Side-chain changes in a minibinder directed at a mannose PTS EIIAB component

A phenylalanine on one of the target's helices stood out at this site, ringed by side chains from the first and third helices of the starting binder. The target was the mannose-specific EIIAB component of the phosphotransferase system (PTS) from Lactobacillales, and the binder was a three-helix design of 72 residues. All structures and all shifts in binding described here came from computation, not from measurement.

Target sequence: MRKIVIASHGKLADGMKSTLDLFIPKETNITYMSAYIDNFPSIEEQIESFIENIQEGDEVIIFTDLYGGSVNQKFLEVSKNFNNFYVVAGFNVAIIIELIYSQGPMSYQKINNIIEKSRLAIRLANAKDFSSKEIIKPEESNDHNADVNNSNKSIVLRVDERLVHGQIAMVWSRELALHGIIVANDEAANNETQKMALKMAVPDGIRVLIRSVEDVIDVLKDKRANTKNLLVIVRTVQDALRLAQGANNIDYINIGNVGKSVEGKKTTLSQFVMLTDDEMNALKGLVKVHPNTCLQNLPSDEKIKAETFFK

Starting binder sequence: SREEAEEELREMFHKQMRSFIRNGGRGFADTPQEELDDLDNDGDDDVDPEVYARRFLALIGSFTRALAEIRQ

The two are predicted to dock like this:
């Protein structure tokens, strides 16, 4: 069993418990020790009590606040009596979260790798723009996609008022052999709760990106997108038109599910597509830009060409 | 309720963090360009440590901002 101790000179460990309770599972086994607190058991008594509960095969990981401090030295002394006992001096929130979620047995190499990554979580947050500007890599033309050349890629744009959810993600991912799903929605791109919920609606193993419509247009203009099988999902026909006018490499436009959440007069085009007059006008513009636009909820459903509604 | 919304959010965070660490940071791109790069990387390798740390912090930040929205 993995057993974790956070120990400090003074009440730093207690503060860490308060912070970590926000982020970690309730079943997580962490012991918090504060040294040099009046009317508290001595650190020696706290360590002794913890050690009495170590079983054969336990993995013990100790975080002490200060390298070379008295708390650190007491644990180093104790560590001589155990195998599978690691003493880390110094910590931040990141190293402890990383360790708690880390799978498999610990080793000196693994702990050092975690330390290296966790140090990088301490950053000067208001430094000039180096972290907010991405270096665009040169395009590679002969990468992993050699067997999916230019003529085999597929970029599909779908309108779905629910954006993405598990069944749609699974069914379309299988049908299109997707490399990824991109949600293009200005509201969701700026709303952390919606973004997290959308990522959770997609099973593990299906990659999803959530960005503004304009950012997605930029993604599609990148030549690397032309070697991929991508499903781009927008909430509205209007947003589909924005995308289709900005990017010219969309192979198929799919009006999947729209119209249940909007009140007012609607024209029913199919079981899953009901449009207001404004949305009908947007669809007309979409068909003009992309004549093979079709109504289709699931890949098994018959395609209905959207142009048939405009004579 | 607010308490139910927070509990659901915490469960989503636990699942995302387990996935992030299991996959070595893959699938949590911060930018469109990184997402395209991740789609090319179908191996088992962790992303670069600097990229890993940035994505790790983004996941934490996303959770804390979502929690703030619920409590508002």

Each step altered the template, meaning the best design up to that point, and was compared with it.

Step 1. For glutamate 35 to tryptophan, in the binder's second helix, predicted binding improved greatly over the starting design. The glutamate had rested against target Leu209 alone. The tryptophan kept that contact, spread across Gly180, Ile182, Arg207 and Val208, and formed a hydrogen bond to the Val208 backbone. This largely nonpolar strand surface probably suited an indole, which offers a broad face and an NH donor, better than a carboxylate. Binder Leu39 also reached target Leu230, although binder Asp40 lost its salt bridge to Lys228. The variant became the template.

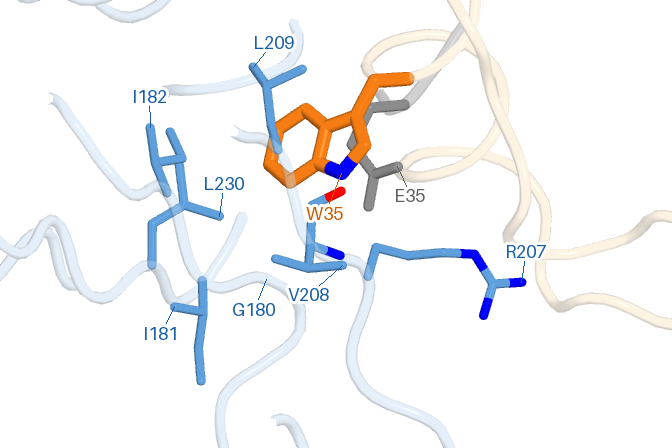
Glutamate 35 to tryptophan beside target Gly180, Ile182 and Arg207 to Leu209, with the old side chain in gray, the new one in orange and target residues in blue. Dashes in these pictures mark polar contacts in a single prediction; the text goes by what most predictions agree on, which may be fewer bonds.

Step 2. Glutamate 69 to asparagine, near the end of the third helix, seemed unfavorable to predicted binding. The glutamate had lain against target Asn191 and Glu192, hydrogen bonding to the backbone of Glu192 and Thr193 and to the Thr193 side chain. The asparagine held no lasting contact. A carboxylate is well suited to the free backbone NH groups at the start of a helix, and the shorter, neutral amide apparently could not take its place. The template was kept.

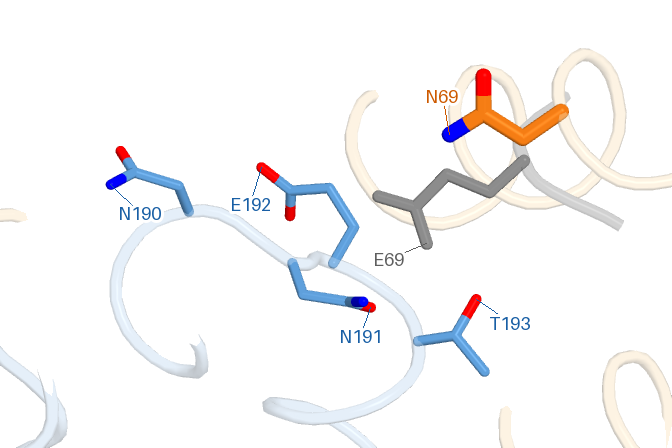
Glutamate 69 to asparagine, with target Asn190, Asn191, Glu192 and Thr193.

Step 3. The likely effect of asparagine 23 to arginine, in the first helix, with glutamine 33 to glutamate, in the second, was stronger predicted binding. Residue 23 went from no regular contact to grazing target Asp204 and Gly205. Gln33 had only brushed target Arg224, whereas the glutamate formed a salt bridge with it, and binder Asp42 gained another with Lys228. Both changes put a charge near an opposite one on the target, so either could have contributed. Both were carried into the template.

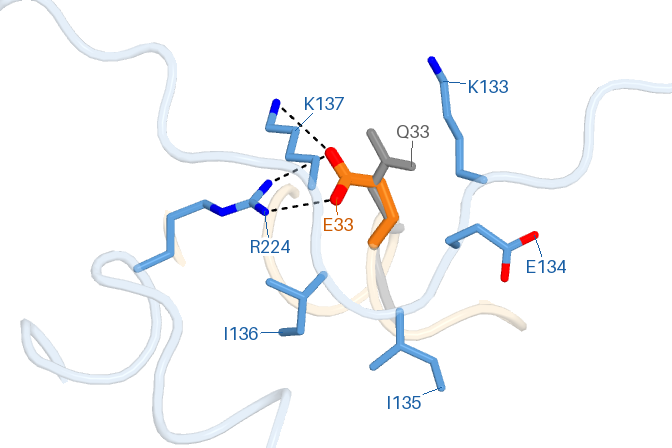
Glutamine 33 to glutamate, with target Arg224 and the stretch from Lys133 to Lys137.

Step 4. Modelled binding with serine 62 to phenylalanine and glutamate 69 to glutamine, both in the third helix, worsened greatly. Residue 62 traded a hydrogen bond to target Glu192 for packing against Glu192, Thr193 and Met196, while binder Arg65 and Ala66 lost their packing with Glu192. Gln69 merely skimmed Thr193. Since glutamine matches glutamate in length, this hinted that the charge mattered, although the bulky ring might also have displaced the helix. Neither change was retained.

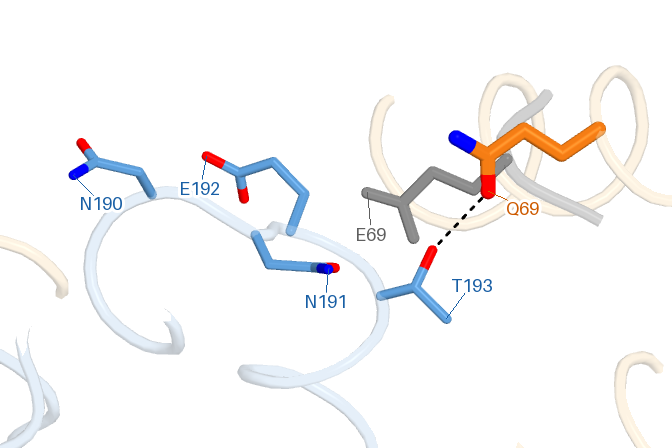
Glutamate 69 to glutamine, shown with target residues Asn190 to Thr193.

Step 5. For leucine 39 to methionine, in the second helix, with alanine 53 to leucine, in the third, predicted binding deteriorated. The methionine kept the contacts with target His179, Lys228 and Leu230 and added Arg207. Leu53 extended from target Leu120 to Ala121, which binder Leu57 ceased to touch. The larger residue may simply have taken its neighbor's place, but the contacts did not clearly explain the decline. The template stood.

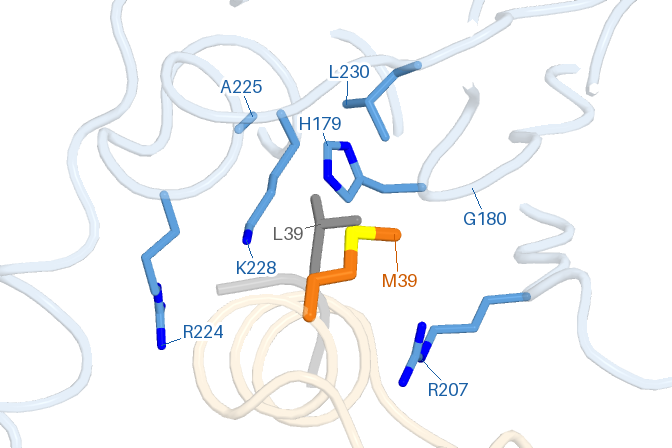
Leucine 39 to methionine among target His179, Arg207, Lys228 and Leu230.

Step 6. Aspartate 44 to serine, in the loop before the third helix, with alanine 66 to asparagine, within that helix, appeared highly unfavorable to computed binding. The serine gave up a faint contact with target Arg207. Ala66 had sat against target Glu192 and Thr193, its backbone hydrogen bonded to Thr193, while the asparagine made only a hydrogen bond to Thr193. Binder Met12 and Lys15 also left target Met200, and the Asp42 salt bridge to Lys228 disappeared. A disturbed close fit at 66 and less negative charge near a basic patch were both plausible causes. The pair was discarded.

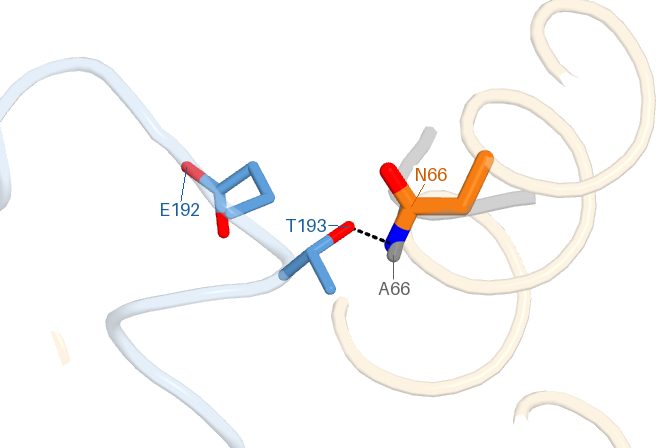
Alanine 66 to asparagine next to target Glu192 and Thr193.

Step 7. The expected effect of glutamate 33 to proline and glutamate 69 to threonine, in the second and third helices respectively, was much weaker binding. Proline replaced the salt bridge to target Arg224 with a glancing contact, and threonine kept none of the glutamate's interactions with Asn191 to Thr193. Binder Leu39 also slipped off target Leu230. Two separate polar anchors were removed together, so the cost could not be apportioned. The template was unchanged.

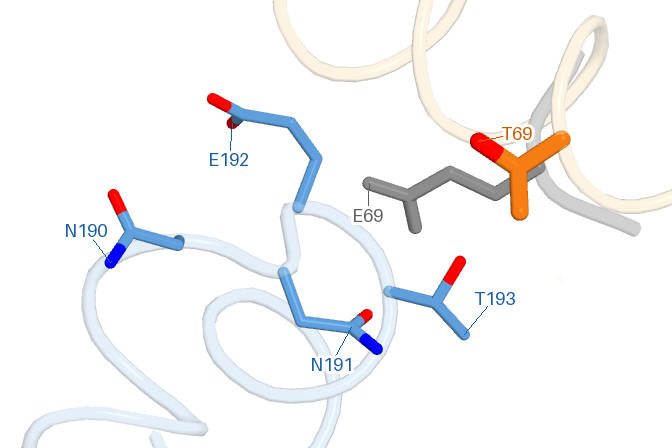
Glutamate 69 to threonine, with target residues Asn190 to Thr193.

Step 8. Predicted binding with tryptophan 35 to phenylalanine and glutamate 69 to serine worsened. The phenylalanine still covered target Ile182 and Arg207 to Leu209, but it missed Gly180 and had no donor for the Val208 backbone. The serine made no stable contact, and the backbone of binder Ala66 lost its hydrogen bond to Thr193. Because replacing Glu69 alone had been unfavorable, this step could not establish how much the smaller ring cost. Neither change went forward.

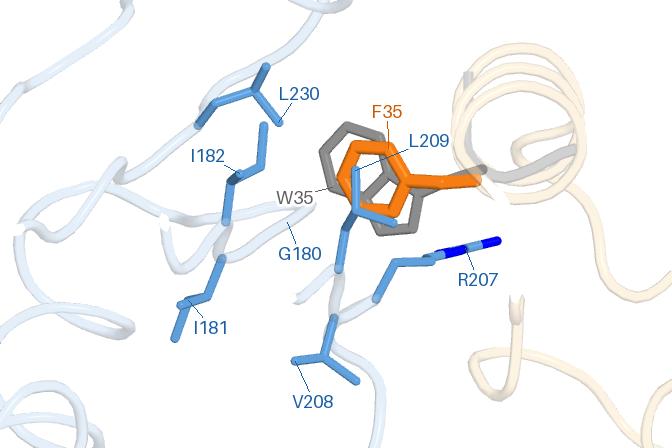
Tryptophan 35 to phenylalanine against target Gly180, Ile182 and Arg207 to Leu209.

Step 9. For proline 32 to tyrosine with leucine 36 to threonine, both in the second helix, predicted binding deteriorated sharply. The proline had leaned on target Arg211, and the leucine had nestled among Val219, Asp222, Arg224 and Ala225. The variant could not be placed reliably on the target, so its contacts were unknown. Tyrosine may have been too large, or threonine too short and polar to fill the leucine's niche. The template was retained.

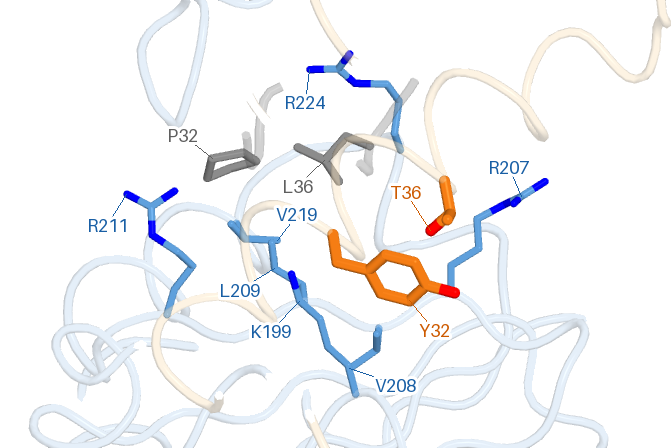
Proline 32 to tyrosine and leucine 36 to threonine, with the variant superimposed on the earlier design's pose near target Arg211, Val219 and Arg224.

Step 10. Leucine 57 to alanine with alanine 66 to glutamate, both in the third helix, seemed strongly unfavorable to modelled binding. Shortening residue 57 removed its contact with target Ala121. Glu66 hydrogen bonded to target Thr193 but lacked the alanine's packing and backbone bond, and binder Ser62 lost its hydrogen bond to Glu192. Lost nonpolar contact and a new acid near Glu192 could each have been responsible. Both changes were dropped.

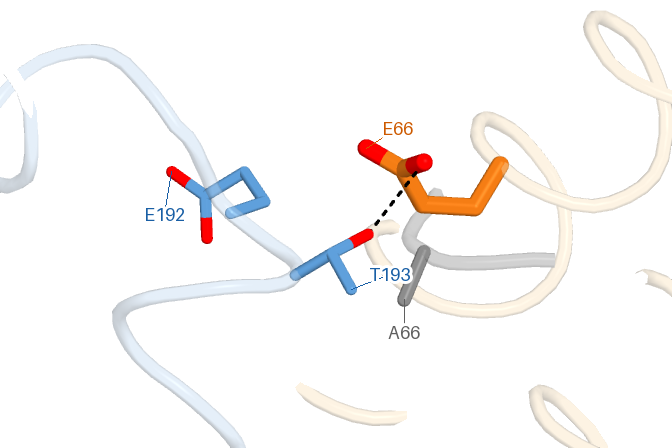
Alanine 66 to glutamate, with target Glu192 and Thr193.

Step 11. The likely effect of arginine 10 to asparagine, in the first helix, with glutamate 69 to asparagine was weaker predicted binding. The arginine had hydrogen bonded to the backbone of target Leu22, which the shorter asparagine scarcely reached. Asn69 again made no persistent contact. That change had been unfavorable by itself in step 2, leaving the importance of Arg10 unresolved. The template stayed as it was.

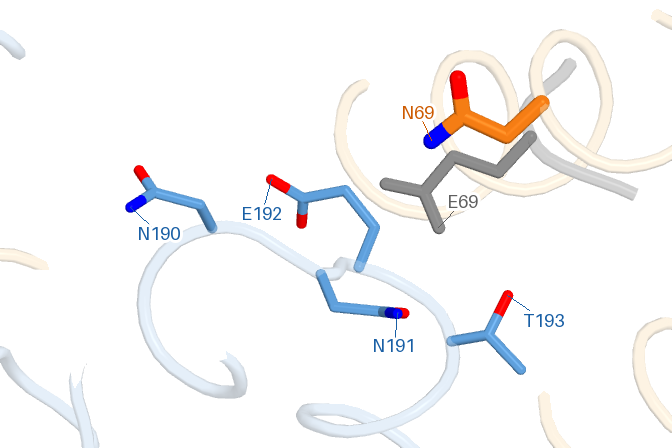
Glutamate 69 to asparagine beside target residues Asn190 to Thr193.

Step 12. Computed binding with threonine 31 to aspartate, in the loop before the second helix, and glutamate 34 to aspartate, within that helix, improved. Residue 31 only grazed target Arg211 before and after, and residue 34 had no steady partner in either form, so their own contacts did not explain the gain. Elsewhere, binder Asp38 gained a salt bridge and Asn41 a backbone hydrogen bond to target Arg207, and His14 bonded to the Phe23 backbone, while Trp35 left Gly180. Aspartate often stabilizes the start of a helix and may have adjusted how this one sat. Both changes joined the template.

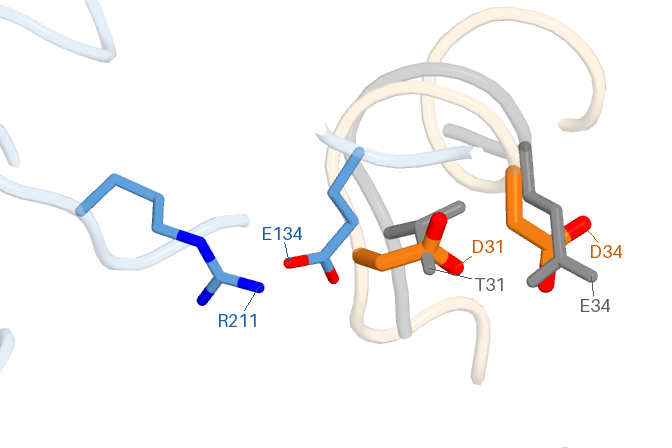
Threonine 31 to aspartate and glutamate 34 to aspartate, with target Glu134 and Arg211.

Step 13. For phenylalanine 13 to valine, in the first helix, predicted binding deteriorated. The binder's ring had packed against target Phe23, whereas valine made only marginal contact with Phe23 and Tyr101. Binder Ile60 also lost Phe23, and His14 lost both Ile24 and its bond to the Phe23 backbone. The large aromatic side chain thus appeared to support a whole cluster around the target's phenylalanine. Phe13 was kept.

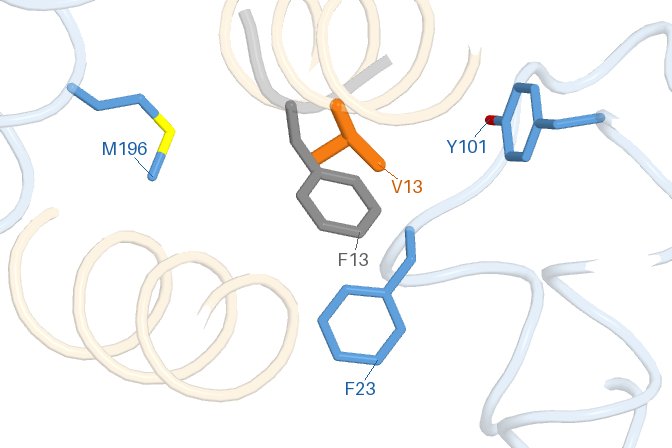
Phenylalanine 13 to valine, with target Phe23, Tyr101 and Met196.

Step 14. Tyrosine 52 to lysine with alanine 66 to arginine, both in the third helix, appeared very unfavorable to predicted binding. The tyrosine had lain against target Glu98 and Lys117 and hydrogen bonded to Glu98. The lysine lost Glu98 and brought a positive charge close to Lys117. Arg66 reached target Met196 but gave up the backbone bond to Thr193, and binder Glu69 lost part of its hold on Asn191 and Glu192. Repulsion at 52 and crowding at 66 were both possible causes. The pair was not adopted.

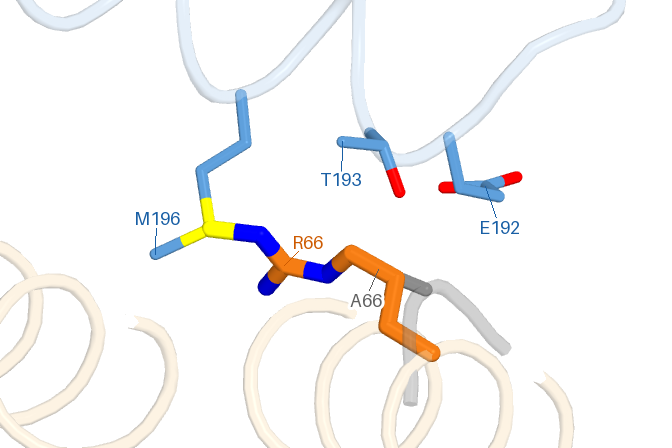
Alanine 66 to arginine near target Glu192, Thr193 and Met196.

The best design overall was the template from step 12, which carried Arg23, Asp31, Glu33, Asp34 and Trp35. It had a confidently modelled interface and was predicted to bind far better than the starting design.

Final binder sequence: SREEAEEELREMFHKQMRSFIRRGGRGFADDPEDWLDDLDNDGDDDVDPEVYARRFLALIGSFTRALAEIRQ

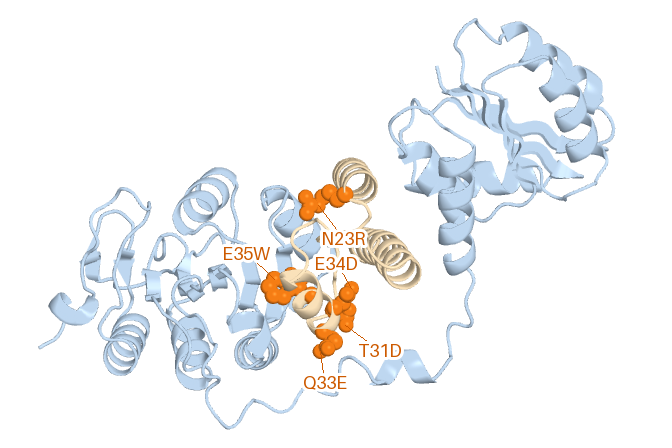
The final complex, with the target in pale blue, the binder in pale orange and side chains differing from the start as orange spheres.

The predictions favored three features most clearly, each tested by a single change: tryptophan at binder position 35, covering the target's Ile182 and Arg207 to Leu209 and bonding to the Val208 backbone; a large aromatic residue at 13, against target Phe23; and glutamate at 69, accepting hydrogen bonds from target Glu192 and Thr193.

On the less certain evidence of paired changes, they favored an acidic second helix and flanking loops opposite target Arg207, Arg224 and Lys228, including Glu33 and the Asp31 and Asp34 pair, along with Arg23 near target Asp204. They also favored keeping Pro32, Leu36 and Leu57 for packing, Tyr52 against target Glu98, and small residues at 62 and 66. The models argued against bulk beside target Glu192 and Thr193, a positive charge beside Lys117, and the loss of the carboxylate at 69.